Side-chain replacements in a minibinder against a Collinsella plasmid stabilization system protein

Target, a plasmid stabilization system protein from Collinsella: MKRSRLPTTSRHVMAYKVIETDAVRDELVRTLDYLEFVLFESSFAKKLAGAYLEFLGNIKSFPAMCPEARDSRLRAAGYRKASLLGYVVLYLVKGDTVAVVHLFHQSQDYAQLV

Starting binder, 63 residues: SMTLGQAIKRFLELLAELQASDDPDQREAGDEKFAEQSQAANEGKFDRERVLEIVAESEEALS

Co-folded model of the target and the binder:
């Protein structure tokens, strides 16, 4: 018997348009291929792909869910940062659009690459 | 056959096309296909062949 029902969400969600740059798509493909074919981490590659898809779905409804980038220059430019299984995804919220711009490994000096 | 990365890229390209459609039914179909794959990934059931099946089905429906 389940009694965990909270009040129906009253959130009235403005649907954000999510776009991805060519750069983030190429970075994602390269990362997944490297994990699968160089590191032989097929199971982890699938998890990262799934985390990326889940992230895209979440920011469509909750574009401000991830913190602002900690680097002062990136933060001043409006970048937010998602952490996905050791990878960093950088995105911007502009009006009704979320632009997903880069994917880097967390160990990279990505503030210098943007 | 396509790698996992290539399959994901094609799926994301398809979603972008549906999202840009003037037809609200196509935009909704895109949202539904995306939600299915996000849920499948969360359940550990994501694989490239299912993604490619969805892409092929969606492209036929849109043509």
């Amino acid at each position: 018997m389940k009694r965990s029902r909270l009040p129906t969400t009253s959130r009235h969600v403005m649907a954000y348009k999510v776009i991805e740059t060519d750069a983030v798509r190429d970075e994602l493909v390269r990362t997944l291929d490297y994990l699968e074919f160089v590191l032989f981490e097929s199971s982890f590659a699938k998890k990262l792909a799934g985390a990326y898809l889940e992230f895209l779905g979440n920011i469509k409804s909750f574009p401000a869910m991830c913190p602002e980038a900690r680097d002062s220059r990136l933060r001043a430019a409006g970048y937010r940062k998602a952490s996905l299984l050791g990878y960093v995804v950088l995105y911007l919220v502009k009006g009704d659009t979320v632009a997903v711009v880069h994917l880097f490994h967390q160990s990279q000096d990505y503030a210098q690459l943007v | 056959s396509m790698t996992l990365g290539q399959a994901i890229k094609r799926f994301l390209e398809l979603l972008a096309e549906l999202q840009a459609s003037d037809d609200p039914d196509q935009r909704e179909a895109g949202d539904e296909k995306f939600a299915e794959q996000s849920q499948a990934a969360n359940e550990g059931k994501f694989d490239r062949e299912r993604v490619l099946e969805i892409v092929a089905e969606s492209e036929e429906a849109l043509s």

The site is a mostly helical surface on which the target's Val29, Ala45, Ala49, Tyr52, Leu53 and Leu56 lie among charged residues such as Arg25, Asp33 and Glu54. The binder covers it with two helices and nearby loop residues. All structures and outcomes here are computed rather than measured, so every statement about binding is a prediction. Each round makes one replacement in the reference, meaning the best design so far, beginning with the starting binder.

Round 1. Gly5Arg puts a long, charged side chain in the binder's first helix, where glycine only grazes the target's Val29, Leu32 and Asp33. When it enters the reference, predicted binding is greatly weakened. The variant cannot be placed reliably on the target, which suggests that arginine needs more room than this position offers.

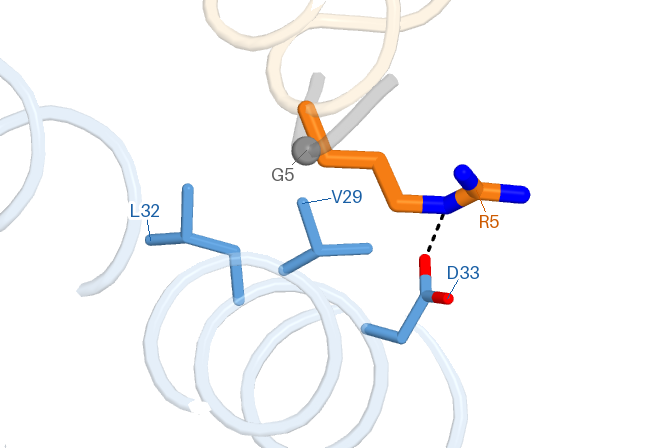
Gly5Arg beside target Val29, Leu32 and Asp33, with the old side chain gray, the new one orange and target residues blue. Throughout, dashed lines are the polar contacts of just the one model drawn; the discussion ignores those that don't recur across predictions.

Round 2. Gly5Leu tries a nonpolar side chain at the same spot, near target Val29, Leu32 and Asp33. With this replacement, the modeled complex is weaker. Leucine meets target Glu36, Ala45 and Lys46, but the binder shifts: its Thr3 loses target Asp33 and Phe37, and its Leu4 loses Ala45. The added bulk probably pushes the helix out of place.

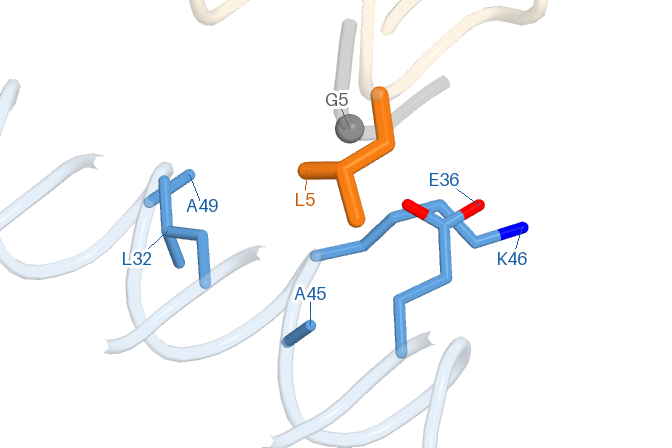
Gly5Leu with target Leu32, Glu36, Ala45 and Lys46, the old binder laid onto the new pose.

Round 3. Leu4Asn changes a first-helix leucine that rests against target Ala45 and Lys46. The replacement is predicted to reduce affinity. Asparagine forms a hydrogen bond with target Glu36, and contacts appear elsewhere, including binder Ile8 with target Leu53. These apparently fail to repay the lost nonpolar surface, perhaps because an amide must shed water to make its bond.

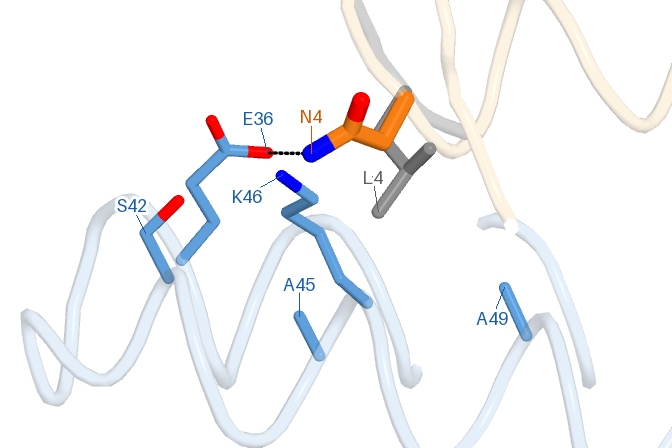
Leu4Asn with target Glu36, Ala45 and Lys46.

Round 4. Phe34Asn removes a ring in the binder's second helix that lies across target Leu53, Leu56 and Gly57. The computed verdict is strongly destabilizing for binding. No dependable bound arrangement emerges. A broad ring suits a patch made of leucines and a glycine, and a small polar amide likely cannot cover it.

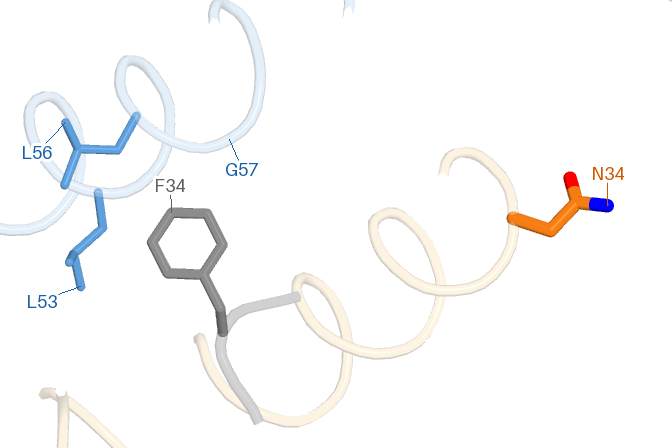
Phe34Asn laid onto the earlier design's pose, with target Leu53, Leu56 and Gly57.

Round 5. Leu12Tyr enlarges a first-helix residue that contacts target Glu20 and Tyr52 and makes a backbone hydrogen bond to Arg25. Introduced into the reference, it is expected to weaken binding sharply. The binder's placement becomes uncertain, so there are no new contacts to interpret. The rigid ring may fit poorly in a space that accommodates leucine.

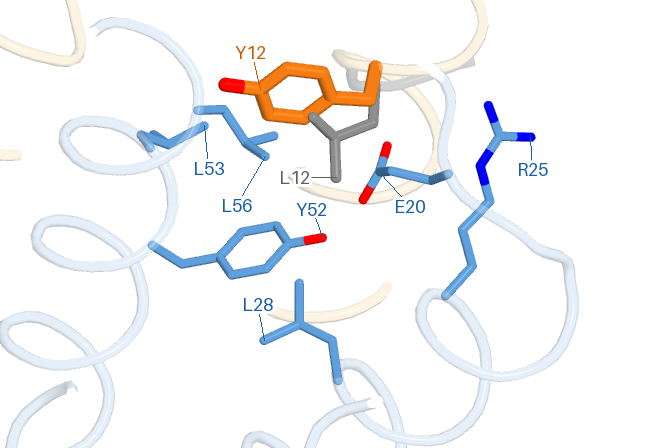
Leu12Tyr among target Glu20, Arg25, Leu28 and Tyr52.

Round 6. Phe46Asp substitutes an acid for a binder loop residue that leans on target Leu53. The resulting complex is predicted to be weaker. Aspartate only skims target Lys46, Ala49, Gly50 and Leu53. Binder Phe34 also loses Leu53, although binder Gln37 picks it up. The likely cost is poorer nonpolar cover over this stretch of target helix.

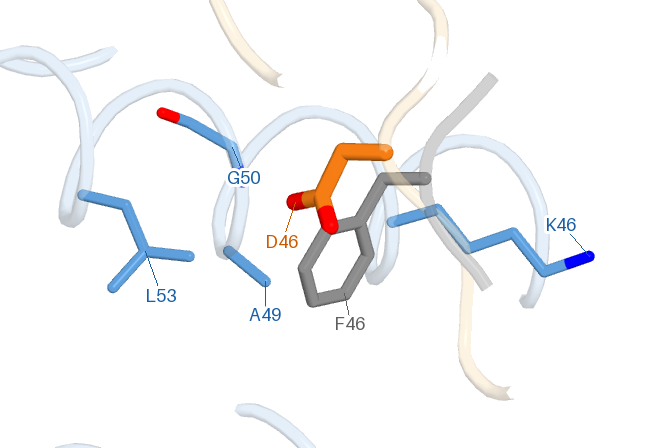
Phe46Asp with target Lys46, Ala49, Gly50 and Leu53.

Round 7. Lys9Phe puts a ring in place of a first-helix lysine that touches target Val29. In the model, this change is about neutral for affinity, and the reference stays. Phenylalanine keeps Val29 and adds target Arg25, while the salt bridge from binder Asp31 to target Lys60 disappears. The gains and losses may roughly cancel.

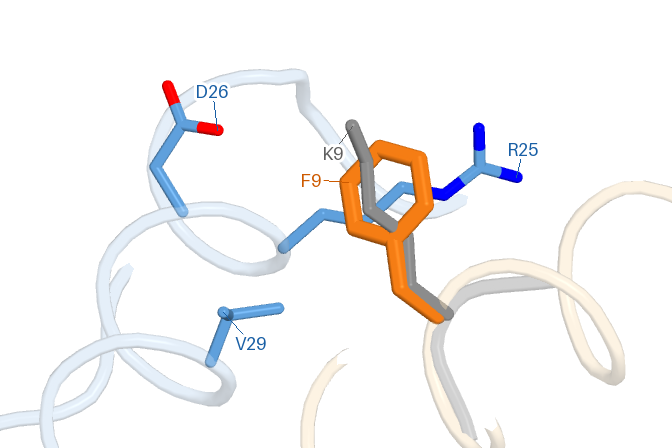
Lys9Phe with target Arg25, Asp26 and Val29.

Round 8. Leu12Lys brings a positive charge to where the binder's leucine meets target Glu20, Tyr52 and Arg25. The prediction is a large destabilization of binding, with no trustworthy model of the complex. Pairing with Glu20 might look attractive, but Arg25 is also close, and partly burying a charge probably costs more than such a pairing returns.

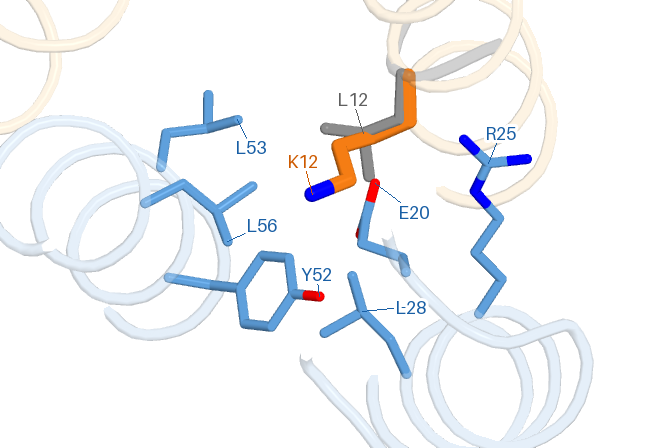
Leu12Lys laid onto the earlier design's pose, with target Glu20, Arg25 and Tyr52.

Round 9. Leu12Asp places the opposite charge at that position, again removing the leucine that lies against target Glu20 and Tyr52. With this replacement in the reference, computed binding is much weaker. The binder again finds no convincing position. Aspartate offers little nonpolar surface and may repel Glu20, and the results with both charges point to a need for hydrophobic contact.

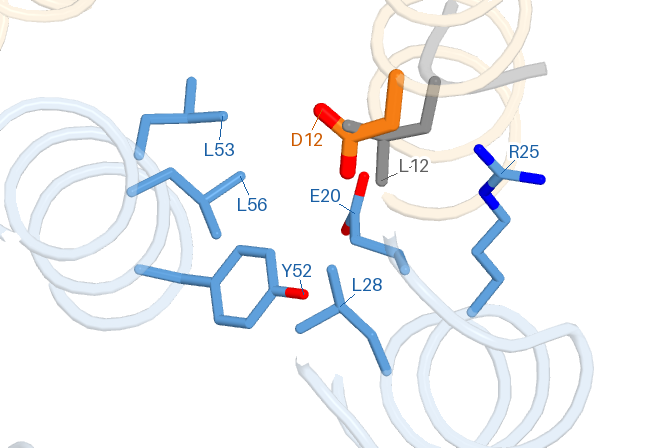
Leu12Asp among target Glu20, Arg25, Tyr52 and Leu56.

Round 10. Leu4Gln exchanges the binder leucine beside target Ala45 and Lys46 for an amide longer than asparagine. The modeled complex is weaker. Glutamine retains Lys46 but not Ala45; elsewhere, binder Asn42 gains target Glu54 and binder Phe34 loses target Leu53. Both amides fall short of leucine, suggesting that nonpolar character matters more here than reach.

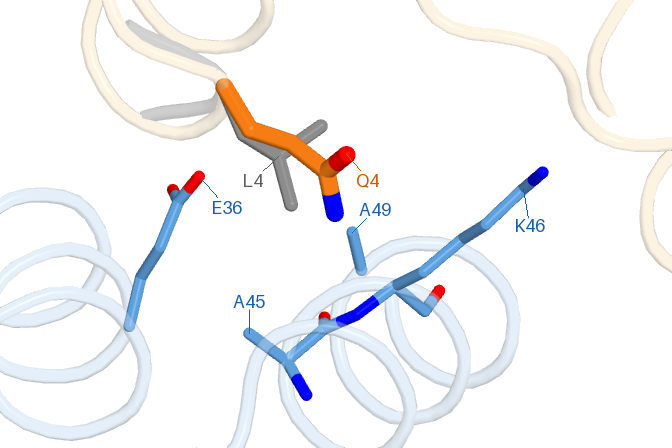
Leu4Gln with target Glu36, Ala45, Lys46 and Ala49.

Round 11. Gly5Val adds a compact, branched side chain where the binder's glycine brushes target Val29, Leu32 and Asp33. The variant is predicted to lose a great deal of affinity. Valine contacts target Leu32, Glu36 and Ala45, and binder Lys9 gains a salt bridge to Asp33, but the binder shifts and loses the same Thr3 and Leu4 contacts as in round 2. Even valine seems too bulky, and its branching next to the backbone may make it harder to accommodate than leucine.

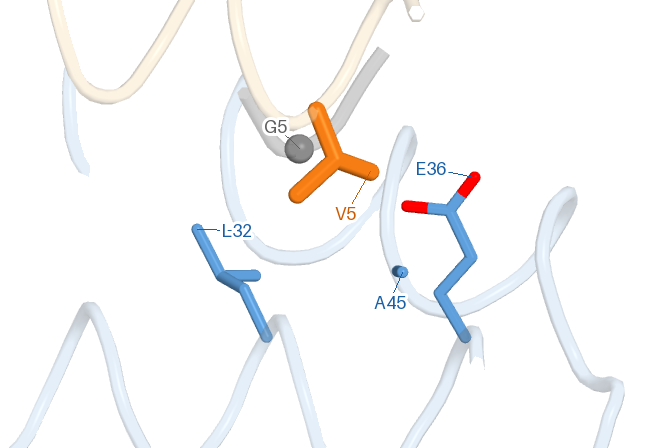
Gly5Val with target Leu32, Glu36 and Ala45, the old binder laid onto the new pose.

Round 12. Leu12Ala trims the binder side chain that contacts target Glu20 and Tyr52 to a methyl group. The computed verdict is destabilizing, though less so than for the earlier replacements here. Alanine makes only faint contact with target Glu20 and Leu56, while binder Ile8 gains target Leu28, Leu32 and Leu53. Alanine presumably underfills the space but avoids the penalty of a charge or an oversized ring.

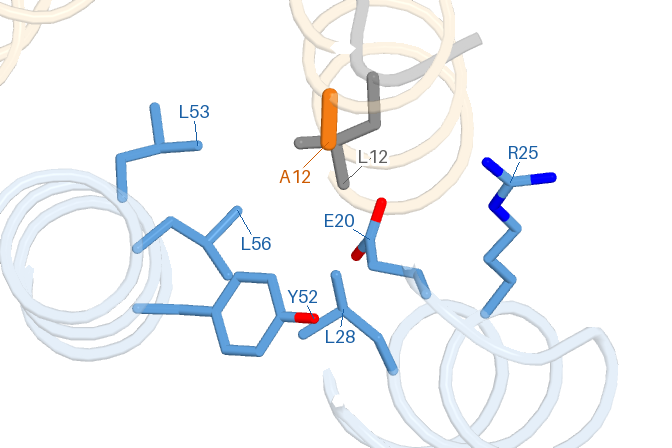
Leu12Ala among target Glu20, Leu28, Tyr52 and Leu56.

Round 13. Asn42Arg lengthens a second-helix residue that scarcely reaches target Glu54. When it enters the reference, predicted binding is greatly improved, and this variant becomes the new reference. Arginine lies along Glu54, forms a salt bridge with it and donates a hydrogen bond to target Asn58. Binder Phe46 gains target Gly50, while binder Asp31 and Phe34 lose Lys60 and Leu53, respectively. Arginine's length and charge likely let it engage polar partners that asparagine could not.

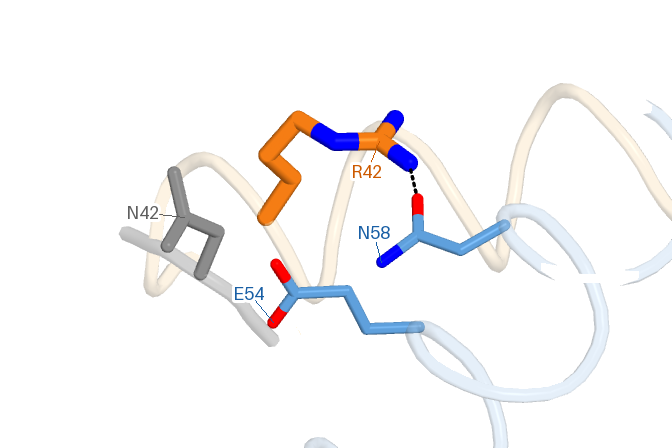
Asn42Arg with target Glu54 and Asn58.

Round 14. Lys9Arg alters a binder lysine that, in the reference carrying Arg42, touches target Val29 and forms a salt bridge with Asp26. The complex is predicted to be weaker, so lysine stays. Arginine keeps both interactions, and binder Leu4 and Ile8 gain target Ala49 and Leu32, respectively. The contacts do not explain this result.

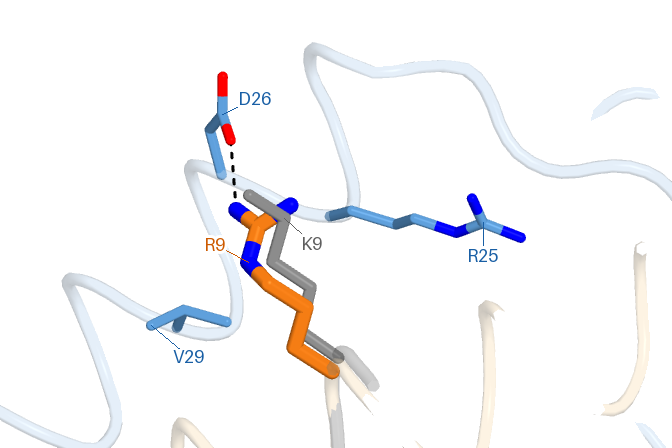
Lys9Arg with target Arg25, Asp26 and Val29.

Round 15. Glu13Gln removes the charge from a first-helix residue lying against target Arg25. The change is essentially neutral for modeled affinity and is not kept. Glutamine holds the same contact, suggesting that the charge contributes little. Binder Arg42 also loses its salt bridge to target Glu54, a reason for caution in crediting round 13 to that bridge alone.

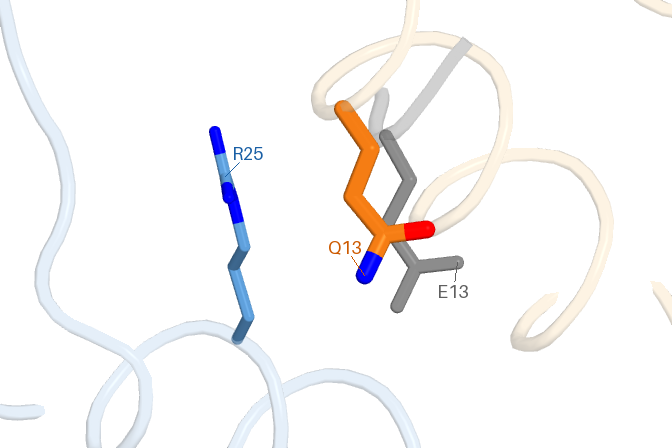
Glu13Gln with target Arg25.

Round 16. Ser38Leu places a larger, nonpolar side chain in the second helix, where serine lightly touches target Leu53, Glu54 and Gly57. The predicted effect on binding is stabilizing, and Leu38 joins Arg42 in the reference. Leucine settles against Leu53 and Glu54, and binder Phe34 regains Leu53. Binder Phe11, Ala41 and Arg42 give up close packing with target Leu53, Gly50 and Glu54, respectively. Filling the space beside Leu53 probably outweighs those losses.

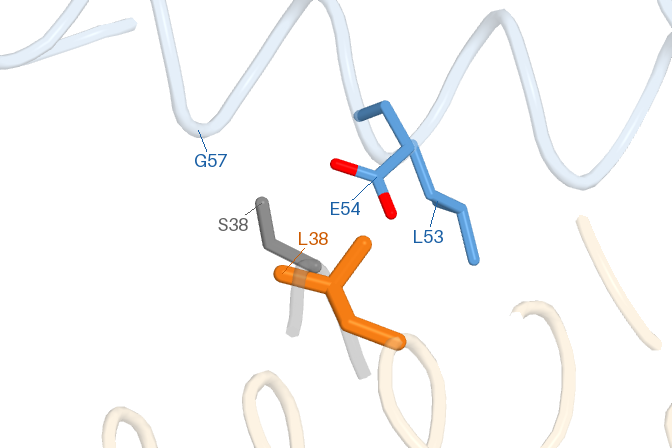
Ser38Leu with target Leu53, Glu54 and Gly57.

Round 17. Leu12Arg puts a long, basic side chain where the binder's leucine still meets target Glu20 and Tyr52, with a backbone hydrogen bond to Arg25. Introduced into the reference, it severely weakens predicted binding and is set aside. No reliable complex is obtained. As with lysine, the likely difficulty is a charge in a space better suited to a nonpolar group.

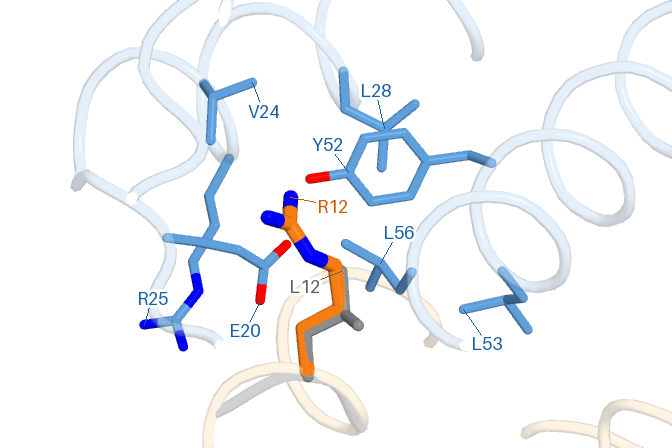
Leu12Arg laid onto the earlier design's pose, with target Glu20, Val24, Arg25 and Tyr52.

The best design overall carries Ser38Leu and Asn42Arg. Its interface is modeled with confidence, and it is predicted to bind far better than the starting binder.

Final binder: SMTLGQAIKRFLELLAELQASDDPDQREAGDEKFAEQLQAAREGKFDRERVLEIVAESEEALS

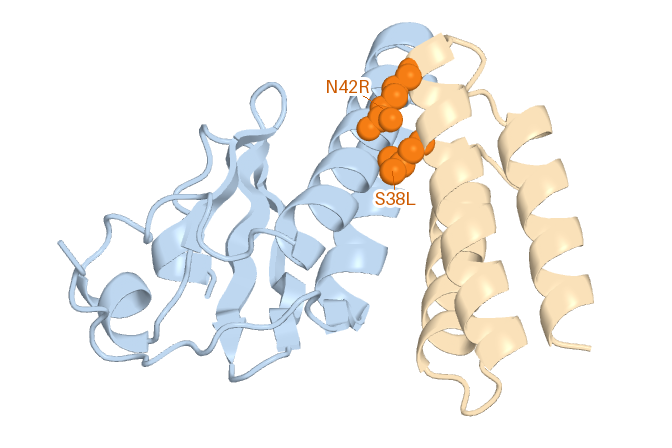
The whole final complex, with the target pale blue, the binder pale orange and the changed side chains, Leu38 and Arg42, as orange spheres.

Against this target, the predictions favor a binder that covers the surface around target Leu53 with nonpolar side chains: an aromatic ring at binder position 34, leucine at 38 and phenylalanine at 46. Beside that patch, they favor a long, positive side chain at binder position 42, facing target Glu54. On the first helix, they favor leucine at 4 and 12 and glycine at 5, which appears to let binder Thr3 stay against target Asp33 and Phe37.

Position 13 tolerates glutamine and position 9 tolerates phenylalanine, although arginine at 9 is predicted to bind less well than lysine. The changes to avoid, by these predictions, are added bulk at 5, polar replacements at 4, 34 or 46, and a charge, a large ring or a much smaller side chain at 12.